The binder covers a largely nonpolar surface on 30S ribosomal protein S9 from Tremblaya princeps, made up of an exposed strand edge, the helices beside it and a lysine-bearing strand nearby. The binder is a 64-residue minibinder. Every structure and binding change described here is a computational prediction, with no experimental observation behind it.

Target sequence: MIGWRYGTGRRKRSVARVFLKAATCTAVIVNGMPLGLYFRTAAHAAHAVAPLHAAAVHAVVKANVQGGGVGGQAGAVRLGISRALACLYPGMRRTLASARLLTRDPREVERKKPGLRKARRRRQFSKR

Starting binder: QKIYGFEFKTVKFKDFSKKKQKNIKKILKDFKKDFKNKKSFEVSVYFPDTNKYYYVKFSKSDLQ

Modelled complex:
């Protein structure tokens, strides 16, 4: 048994597939490259691996990411890592959620239903 | 200690202390497939004592 957990993440047009295994030493590759070499800046690299440090765990992480720009890709990897960690350590889910590491950007979803709130026609149909 | 850093220079696996080499070797098996058809391979490894990620370079002989 390999002990790998799988998580996916999406941010803008970017999609990440993340494989994660508990380990004694944290090691990361992204698309076959070192984390910082792939993302080129400390800011994007740090953003991508933030869930590991929020959970205070060591893990081997292999991420495959495609699409979008580097900022979106860093966010996609981050979400993928968070989801894989939640699978590996179910008790960690609350910690990851409170740090907003398990949610995609929810802002647009909240404003999608102005028309449905005017469903007066539906109640008329039911007659009671 | 809250903020971790990144060292953007490659360090060969054999240039680490024997203690660090022993610790890194525990995870080397997880990268054997990623090494396939390559003479060397680089991985970002985090060391808590320095609070930094390093680019650690392995050769095929390091997998033995």
């Amino acid at each position: 048994m390999i002990g790998w957990r799988y998580g996916t993440g999406r941010r803008k047009r970017s999609v990440a597939r993340v494989f994660l295994k508990a380990a004694t030493c944290t090691a990361v590759i992204v698309n076959g490259m070192p984390l910082g070499l792939y993302f080129r800046t400390a800011a994007h690299a740090a953003h991508a691996v933030a869930p590991l440090h929020a959970a205070a765990v060591h893990a081997v992480v292999k991420a495959n990411v495609q699409g979008g720009g580097v900022g979106g890709q860093a966010g996609a990897v981050r979400l993928g890592i968070s989801r894989a960690l939640a699978c590996l350590y179910p008790g960690m889910r609350r910690t990851l959620a409170s740090a907003r590491l398990l949610t995609r950007d929810p802002r647009e979803v909240e404003r999608k239903k102005p028309g449905l709130r005017k469903a007066r026609r539906r109640r008329q149909f039911s007659k009671r | 200690q809250k903020i971790y850093g990144f060292e953007f220079k490659t360090v060969k696996f054999k240039d680490f202390s024997k203690k660090k080499q022993k610790n890194i070797k525990k995870i080397l098996k997880d990268f054997k497939k990623d090494f396939k058809n390559k003479k060397s391979f680089e991985v970002s490894v985090y060391f808590p004592d320095t609070n930094k990620y390093y680019y650690v370079k392995f050769s095929k002989s390091d997998l033995q």

At the start, the binder's first strand pairs with target Thr26 and Val28. Its helix lies over target Ile29, Val60 and Lys62, while its opening loop and second strand reach the target's helices. Mutations always refer to the binder, and each variant is built on the current lead, the best design so far.

Claim: the Y4P, K26E and S44T variant and the starting design bind about equally. True or false? False; the variant is predicted to bind worse. In the binder's loop, Pro4 loses tyrosine's hydrogen bond to the target Ala46 backbone and its contact with Val49. On the strand, Thr44 keeps serine's hydrogen bonds but stops packing against target Val28 and Pro34, so a branched side chain may fit poorly. Helix position 26 only grazes the target either way.

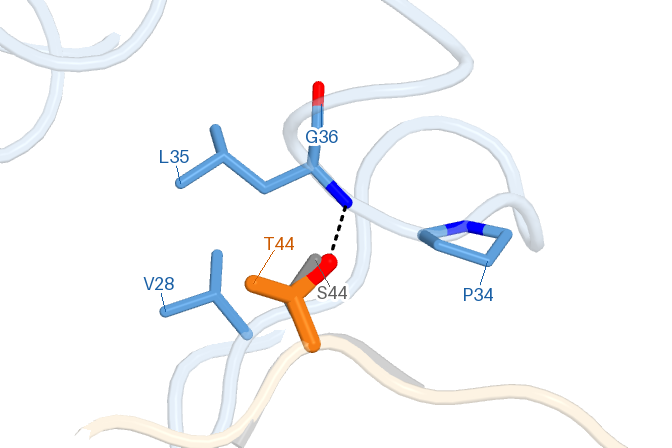
S44T beside target Val28, Pro34, Leu35 and Gly36, with the old side chain gray, the new one orange and target residues blue. Throughout, dashed lines are the polar contacts of just the one model drawn; the description keeps to bonds found in a majority of the models.

Would F31Y with S44F be a gain or a loss for binding? A large predicted loss. Tyr31 keeps the helix's packing and adds hydrogen bonds to the backbone of target Ala27, Val28 and Val61. Phe44, however, lacks the hydroxyl that bonded to the target Leu35 backbone, and binder Phe6 and Tyr53 both lose Leu35. The bulky ring may be disturbing its neighbors.

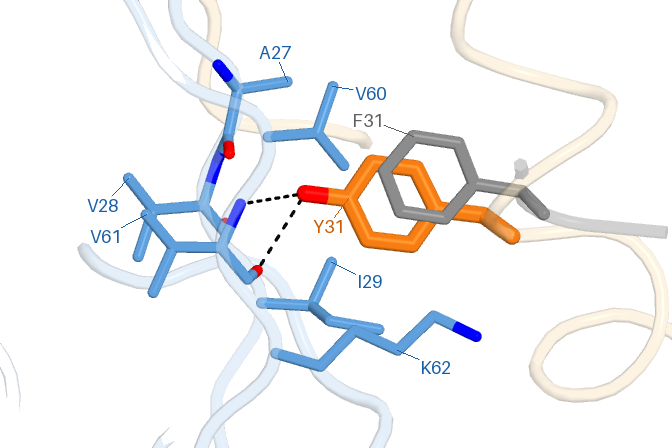
F31Y among target Ala27, Val28, Ile29, Val60, Val61 and Lys62.

Is the combined effect of F31H, F41L and Y53F on affinity enhancing, neutral or detrimental? Strongly detrimental, by prediction. No reliable bound arrangement emerges, so the new contacts cannot be read. Previously, binder Phe31 and Phe41 both covered target Ile29, and Tyr53 hydrogen-bonded to target His53. The mutations add polarity, trim a side chain and remove a hydroxyl all at once, so their effects cannot be separated.

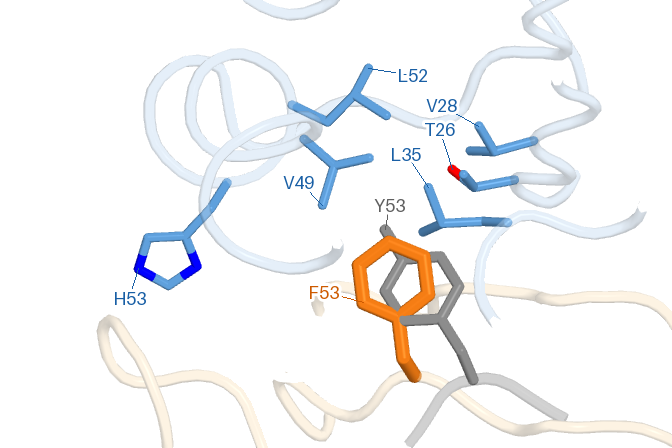
Y53F with target Thr26, Val28, Leu35, Val49, Leu52 and His53.

Do Y4I and V43I weaken binding? No, predicted binding looks unaffected. Ile4 retains only target His53 from tyrosine's contacts, and Ile43 on the first strand keeps target Ile29 while losing Ala27. This suggests that the Tyr4 hydrogen bond is dispensable and that position 43 accepts a slightly larger nonpolar group. The starting design remains the current lead.

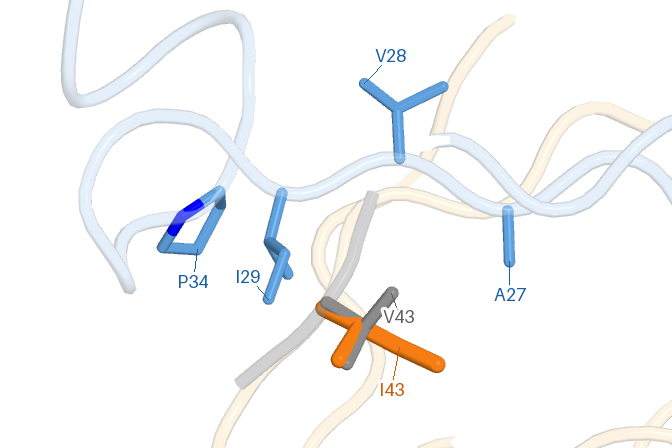
V43I near target Ala27, Val28, Ile29 and Pro34.

If F6W and K29E were the only differences from the current lead, would binding remain the same? No, it is predicted to decrease. Glu29 removes a positive charge near target Lys21 but forms no lasting contact. In the loop, Trp6 keeps target Leu35 and Ala45 yet loses Ala42 and Ala46. Its larger ring may sit less snugly than phenylalanine on this alanine-rich helix face.

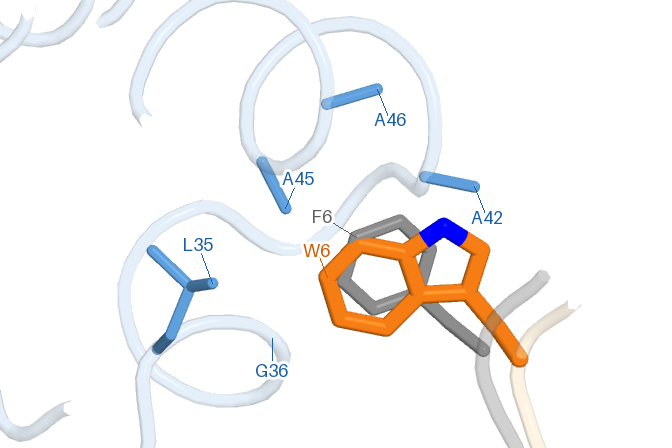
F6W against target Leu35, Gly36, Ala42, Ala45 and Ala46.

Could K26E, D30Q and S44D weaken the interaction? Yes, the model suggests they do. Neutral Gln30 gives up the helix's salt bridge to target Lys21. Asp44 adds a hydrogen bond to the target Gly36 backbone, but loses packing on Val28 and brings a charge into nonpolar surroundings. Either could be costly, while Glu26 again hardly reaches the target.

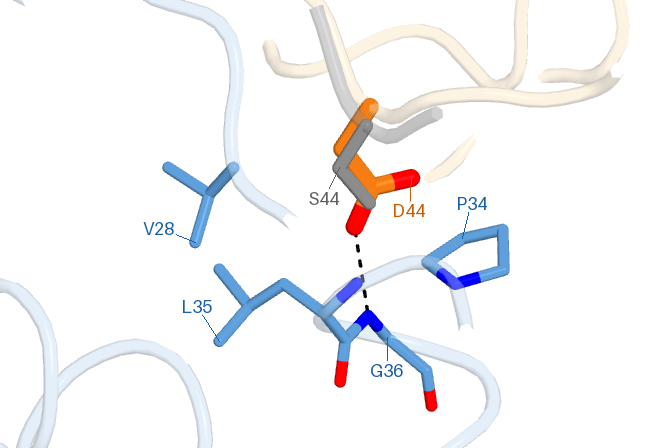
S44D beside target Val28, Pro34, Leu35 and Gly36.

Claim: the F6H and Y53N variant binds about as well as the current lead. True or false? False; its predicted binding is far worse. Binder His6 only brushes target Ala42, and Asn53 on the second strand loses all of tyrosine's contacts, with target Thr26, Leu35, Val49 and His53. The binder also shifts position. Smaller, more polar groups probably cannot cover this hydrophobic patch.

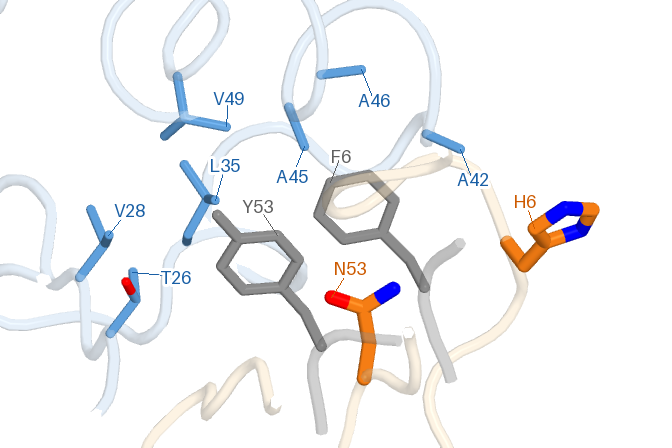
Y53N and F6H with target Thr26, Val28, Leu35, Ala42, Ala45, Ala46 and Val49.

Would Y4S, D34Y and E42R be a gain or a loss? A loss, according to the model. Ser4 makes no stable contact. Tyr34 trades the helix's salt bridge with target Lys62 for packing on Ile29 and Gly32, and Arg42 merely skims target Pro34, where glutamate packed. Losing the charge pair may matter, but all three positions give something up.

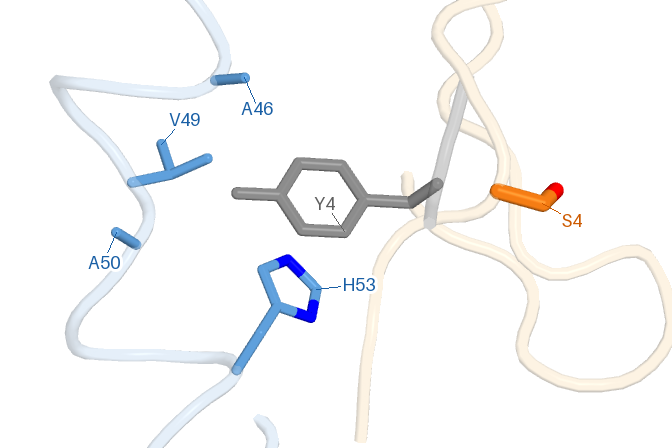
Y4S near target Ala46, Val49, Ala50 and His53.

How would you classify F8M with Y55N: enhancing, neutral or detrimental for affinity? Enhancing, by prediction. Flexible Met8 in the loop keeps target Gly36 and Ala42 and adds Thr41. Asn55 on the second strand keeps target Pro34 but loses Gly36 and both the packing and the hydrogen bond at Leu37. These contacts do not readily explain a gain. The variant becomes the current lead, carrying both mutations forward.

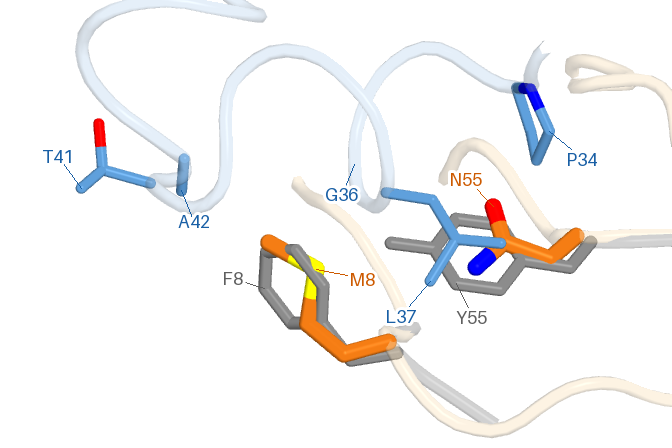
F8M and Y55N beside target Pro34, Gly36, Leu37, Thr41 and Ala42.

Do Y4M and E42F weaken binding? No, the computed binding is about the same. Met4 packs on target Val49 and His53 without tyrosine's hydrogen bond, and Phe42 rests on target Pro34 as glutamate did. Both positions appear tolerant, and the current lead stays.

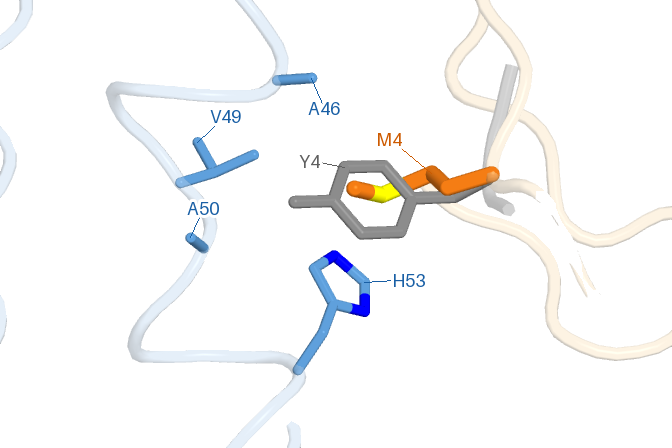
Y4M near target Ala46, Val49, Ala50 and His53.

With E42Y and Y53T as the only changes, would binding remain the same? No, it is expected to fall sharply. Tyr42 still packs on target Pro34, but Thr53 loses every contact that tyrosine made. Since an aromatic ring at binder position 42 was just tolerated, the likelier cause is threonine, too short to span target Thr26, Leu35, Val49 and His53.

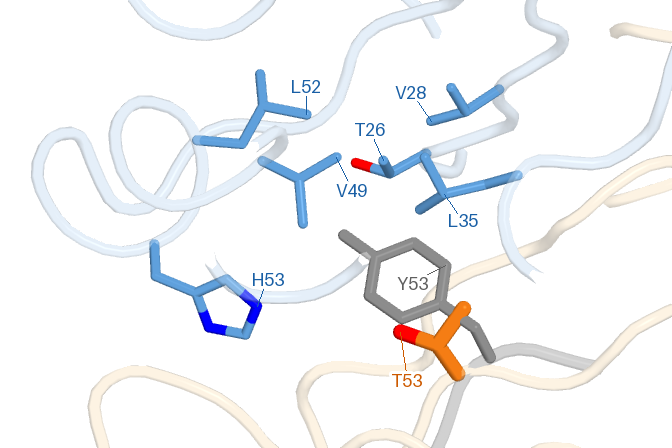
Y53T with target Thr26, Val28, Leu35, Val49, Leu52 and His53.

Could I27K and V43W weaken the interaction? Yes, they likely do in the model. Lys27 on the helix leaves target Ala27 and Val60 for Thr24 and Cys25. Trp43 spreads beyond target Ala27 and Ile29 to Val28, Val60 and Lys62. Meanwhile, binder Asp30 loses its contacts with target Trp4, Lys21 and Lys62, suggesting that the extra bulk displaces the helix.

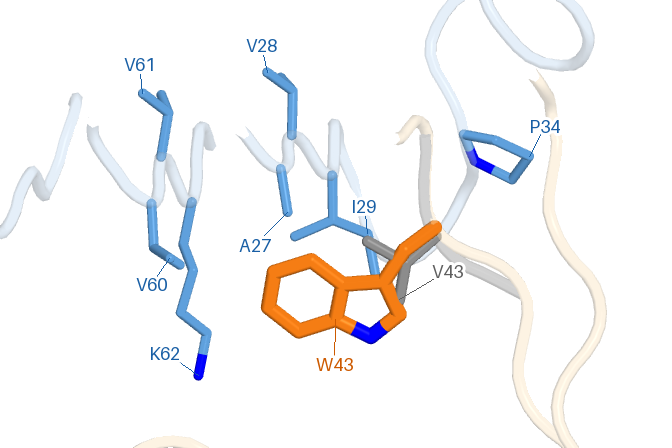
V43W among target Ala27, Val28, Ile29, Pro34, Val60, Val61 and Lys62.

Claim: the Y4M and M8V variant and the current lead bind about equally. True or false? True, as far as the prediction goes. Met4 touches only target His53 here, and the shorter Val8 lets go of target Gly36, Thr41 and Ala42. Methionine's contacts at binder position 8 therefore seem to contribute little. Neither mutation is kept.

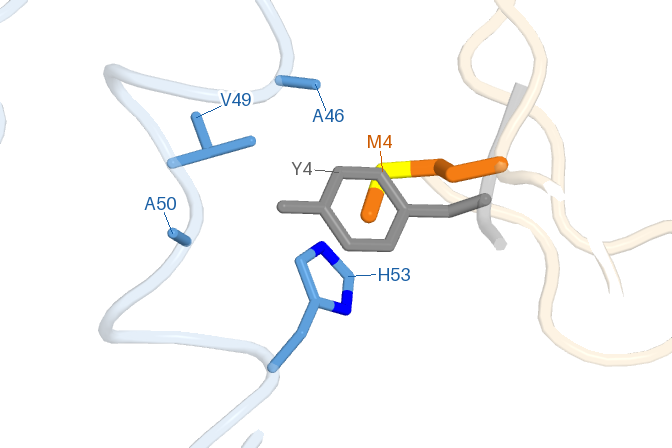
Y4M beside target Ala46, Val49, Ala50 and His53.

Would I27V with F58I be a gain or a loss? A predicted gain. The smaller Val27 keeps target Val60 and exchanges Ala27 for Cys25, while binder Pro48 picks up target His58. Position 58, on the binder's second strand, has no lasting target contact before or after. The helix may settle better, or the binder's own packing may change; the contacts cannot decide. Both mutations enter the current lead.

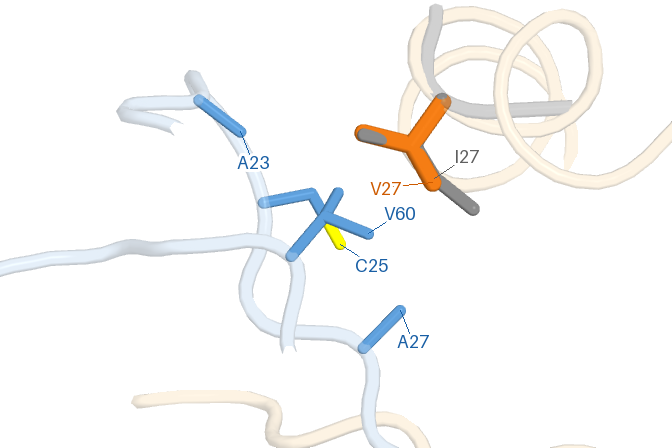
I27V near target Ala23, Cys25, Ala27 and Val60.

Are D30E, D34E and E42L together enhancing, neutral or detrimental for affinity? Neutral, in the model. The longer Glu30 and Glu34 preserve the salt bridges to target Lys21 and Lys62, and Leu42 keeps target Pro34. Charge seems to matter more than length at these helix positions. The current lead is unchanged.

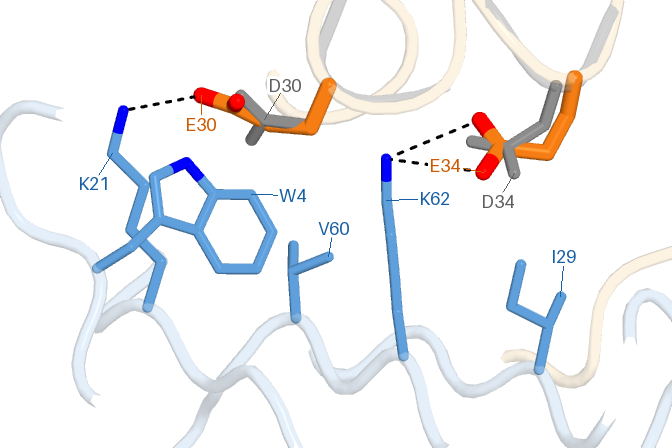
D30E and D34E with target Trp4, Lys21, Ile29, Val60 and Lys62.

Do Y4P, E42L and S59P weaken binding? No, they are predicted to strengthen it. Leu42 extends its nonpolar packing from target Pro34 to Leu37. Pro4 keeps only target His53, giving up tyrosine's other contacts, and position 59 stays clear of the target. The prolines might stiffen the binder, but Y4P and E42L have each appeared without a gain, so no single mutation can be credited. All three join the current lead.

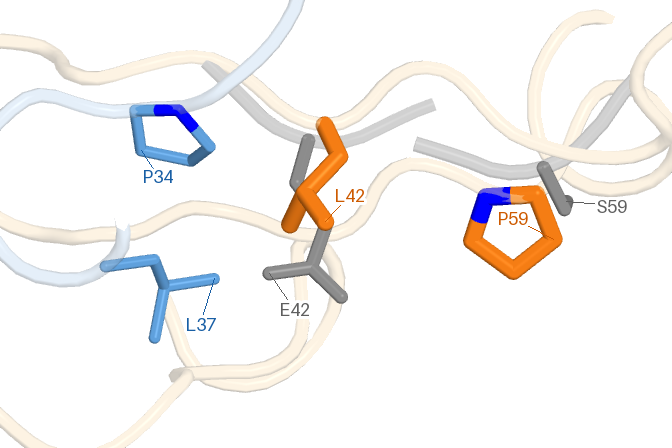
E42L and S59P, with target Pro34 and Leu37 drawn.

If only F6L, F31V and Y53F were introduced, would binding remain the same? No, a large decrease is predicted. Leu6 loses target Leu35, Ala45 and Ala46, and Val31 retains only target Ile29. Phe53 still packs on target Thr26, Leu35 and Val49 but no longer touches or hydrogen-bonds to His53. Nonpolar character alone appears insufficient across these sites.

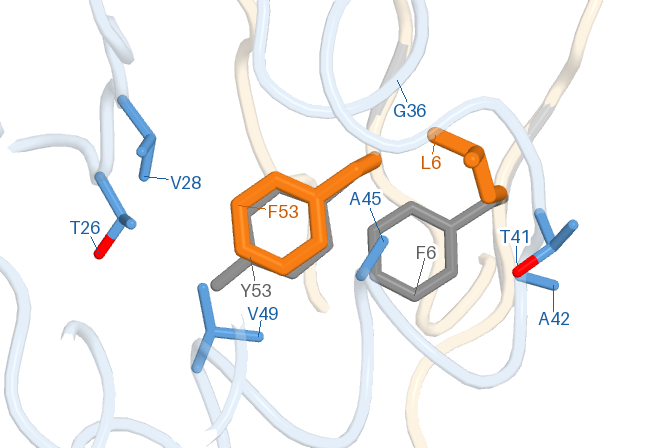
Y53F and F6L with target Thr26, Val28, Gly36, Thr41, Ala42, Ala45 and Val49.

Could Q1N and F31I weaken the interaction? Unlikely; predicted binding stays similar. Asn1, at the binder's tip, loses target Ala54. Ile31 keeps target Ile29 and Lys62 while releasing Ala27 and Val60, which binder Val43 and Asp30 respectively pick up. Neighbors may thus compensate for the missing ring. The current lead stands.

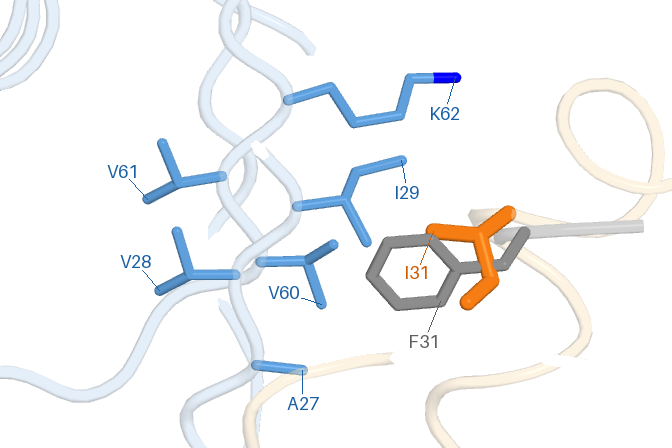
F31I among target Ala27, Val28, Ile29, Val60, Val61 and Lys62.

Claim: the N23Q and V43R variant binds about as well as the current lead. True or false? False; it is predicted to bind far worse. Helix position 23 only brushes target Cys25 in either form. Arg43 loses valine's packing on target Ile29, and binder Leu42 loses target Leu37. A long, charged side chain probably suits this nonpolar site poorly.

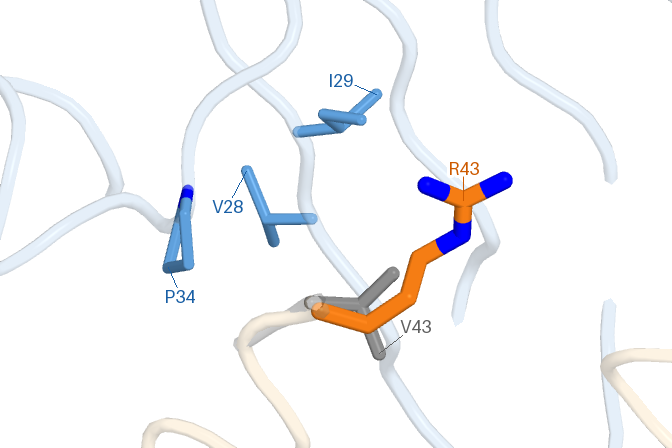
V43R near target Val28, Ile29 and Pro34.

The best design overall carries Y4P, F8M, I27V, E42L, Y55N, F58I and S59P. It is predicted to bind far better than the starting design, with a confidently modelled interface.

Final binder: QKIPGFEMKTVKFKDFSKKKQKNIKKVLKDFKKDFKNKKSFLVSVYFPDTNKYYNVKIPKSDLQ

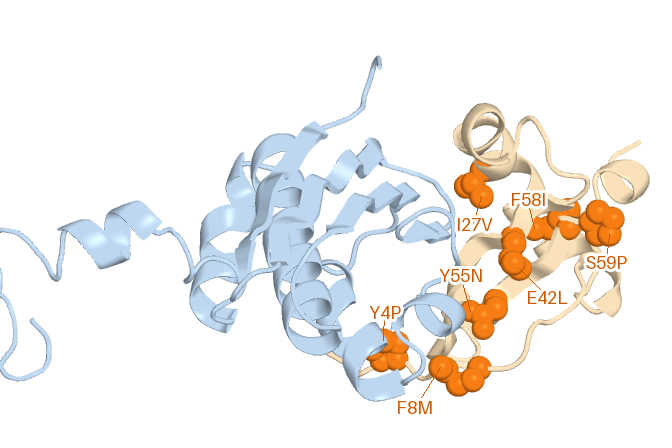
The final complex, with the target pale blue, the binder pale orange and side chains that differ from the start as orange spheres.

The predictions favor a binder that pairs with the target's strand through Ser44 and Tyr46 and covers the hydrophobic patches on either side. Binder Tyr53 supplies a ring for target Leu35 and Val49 and a hydrogen bond to His53, Phe6 fits the alanine-rich helix, and Ser44 offers a small hydroxyl to the Leu35 backbone. Every variant replacing one of these three fares worse, although always alongside other mutations.

Around target Ile29 and Val60, the predictions favor nonpolar binder residues: valine at 27, phenylalanine or isoleucine at 31, and valine or isoleucine at 43. Acidic side chains at binder positions 30 and 34 suit target Lys21 and Lys62. Positions 4, 8 and 42 allow more variety. The changes to avoid, on these predictions, are shortening Tyr53 or removing its hydroxyl, placing bulk or charge at 43 or 44, and giving up the salt bridges.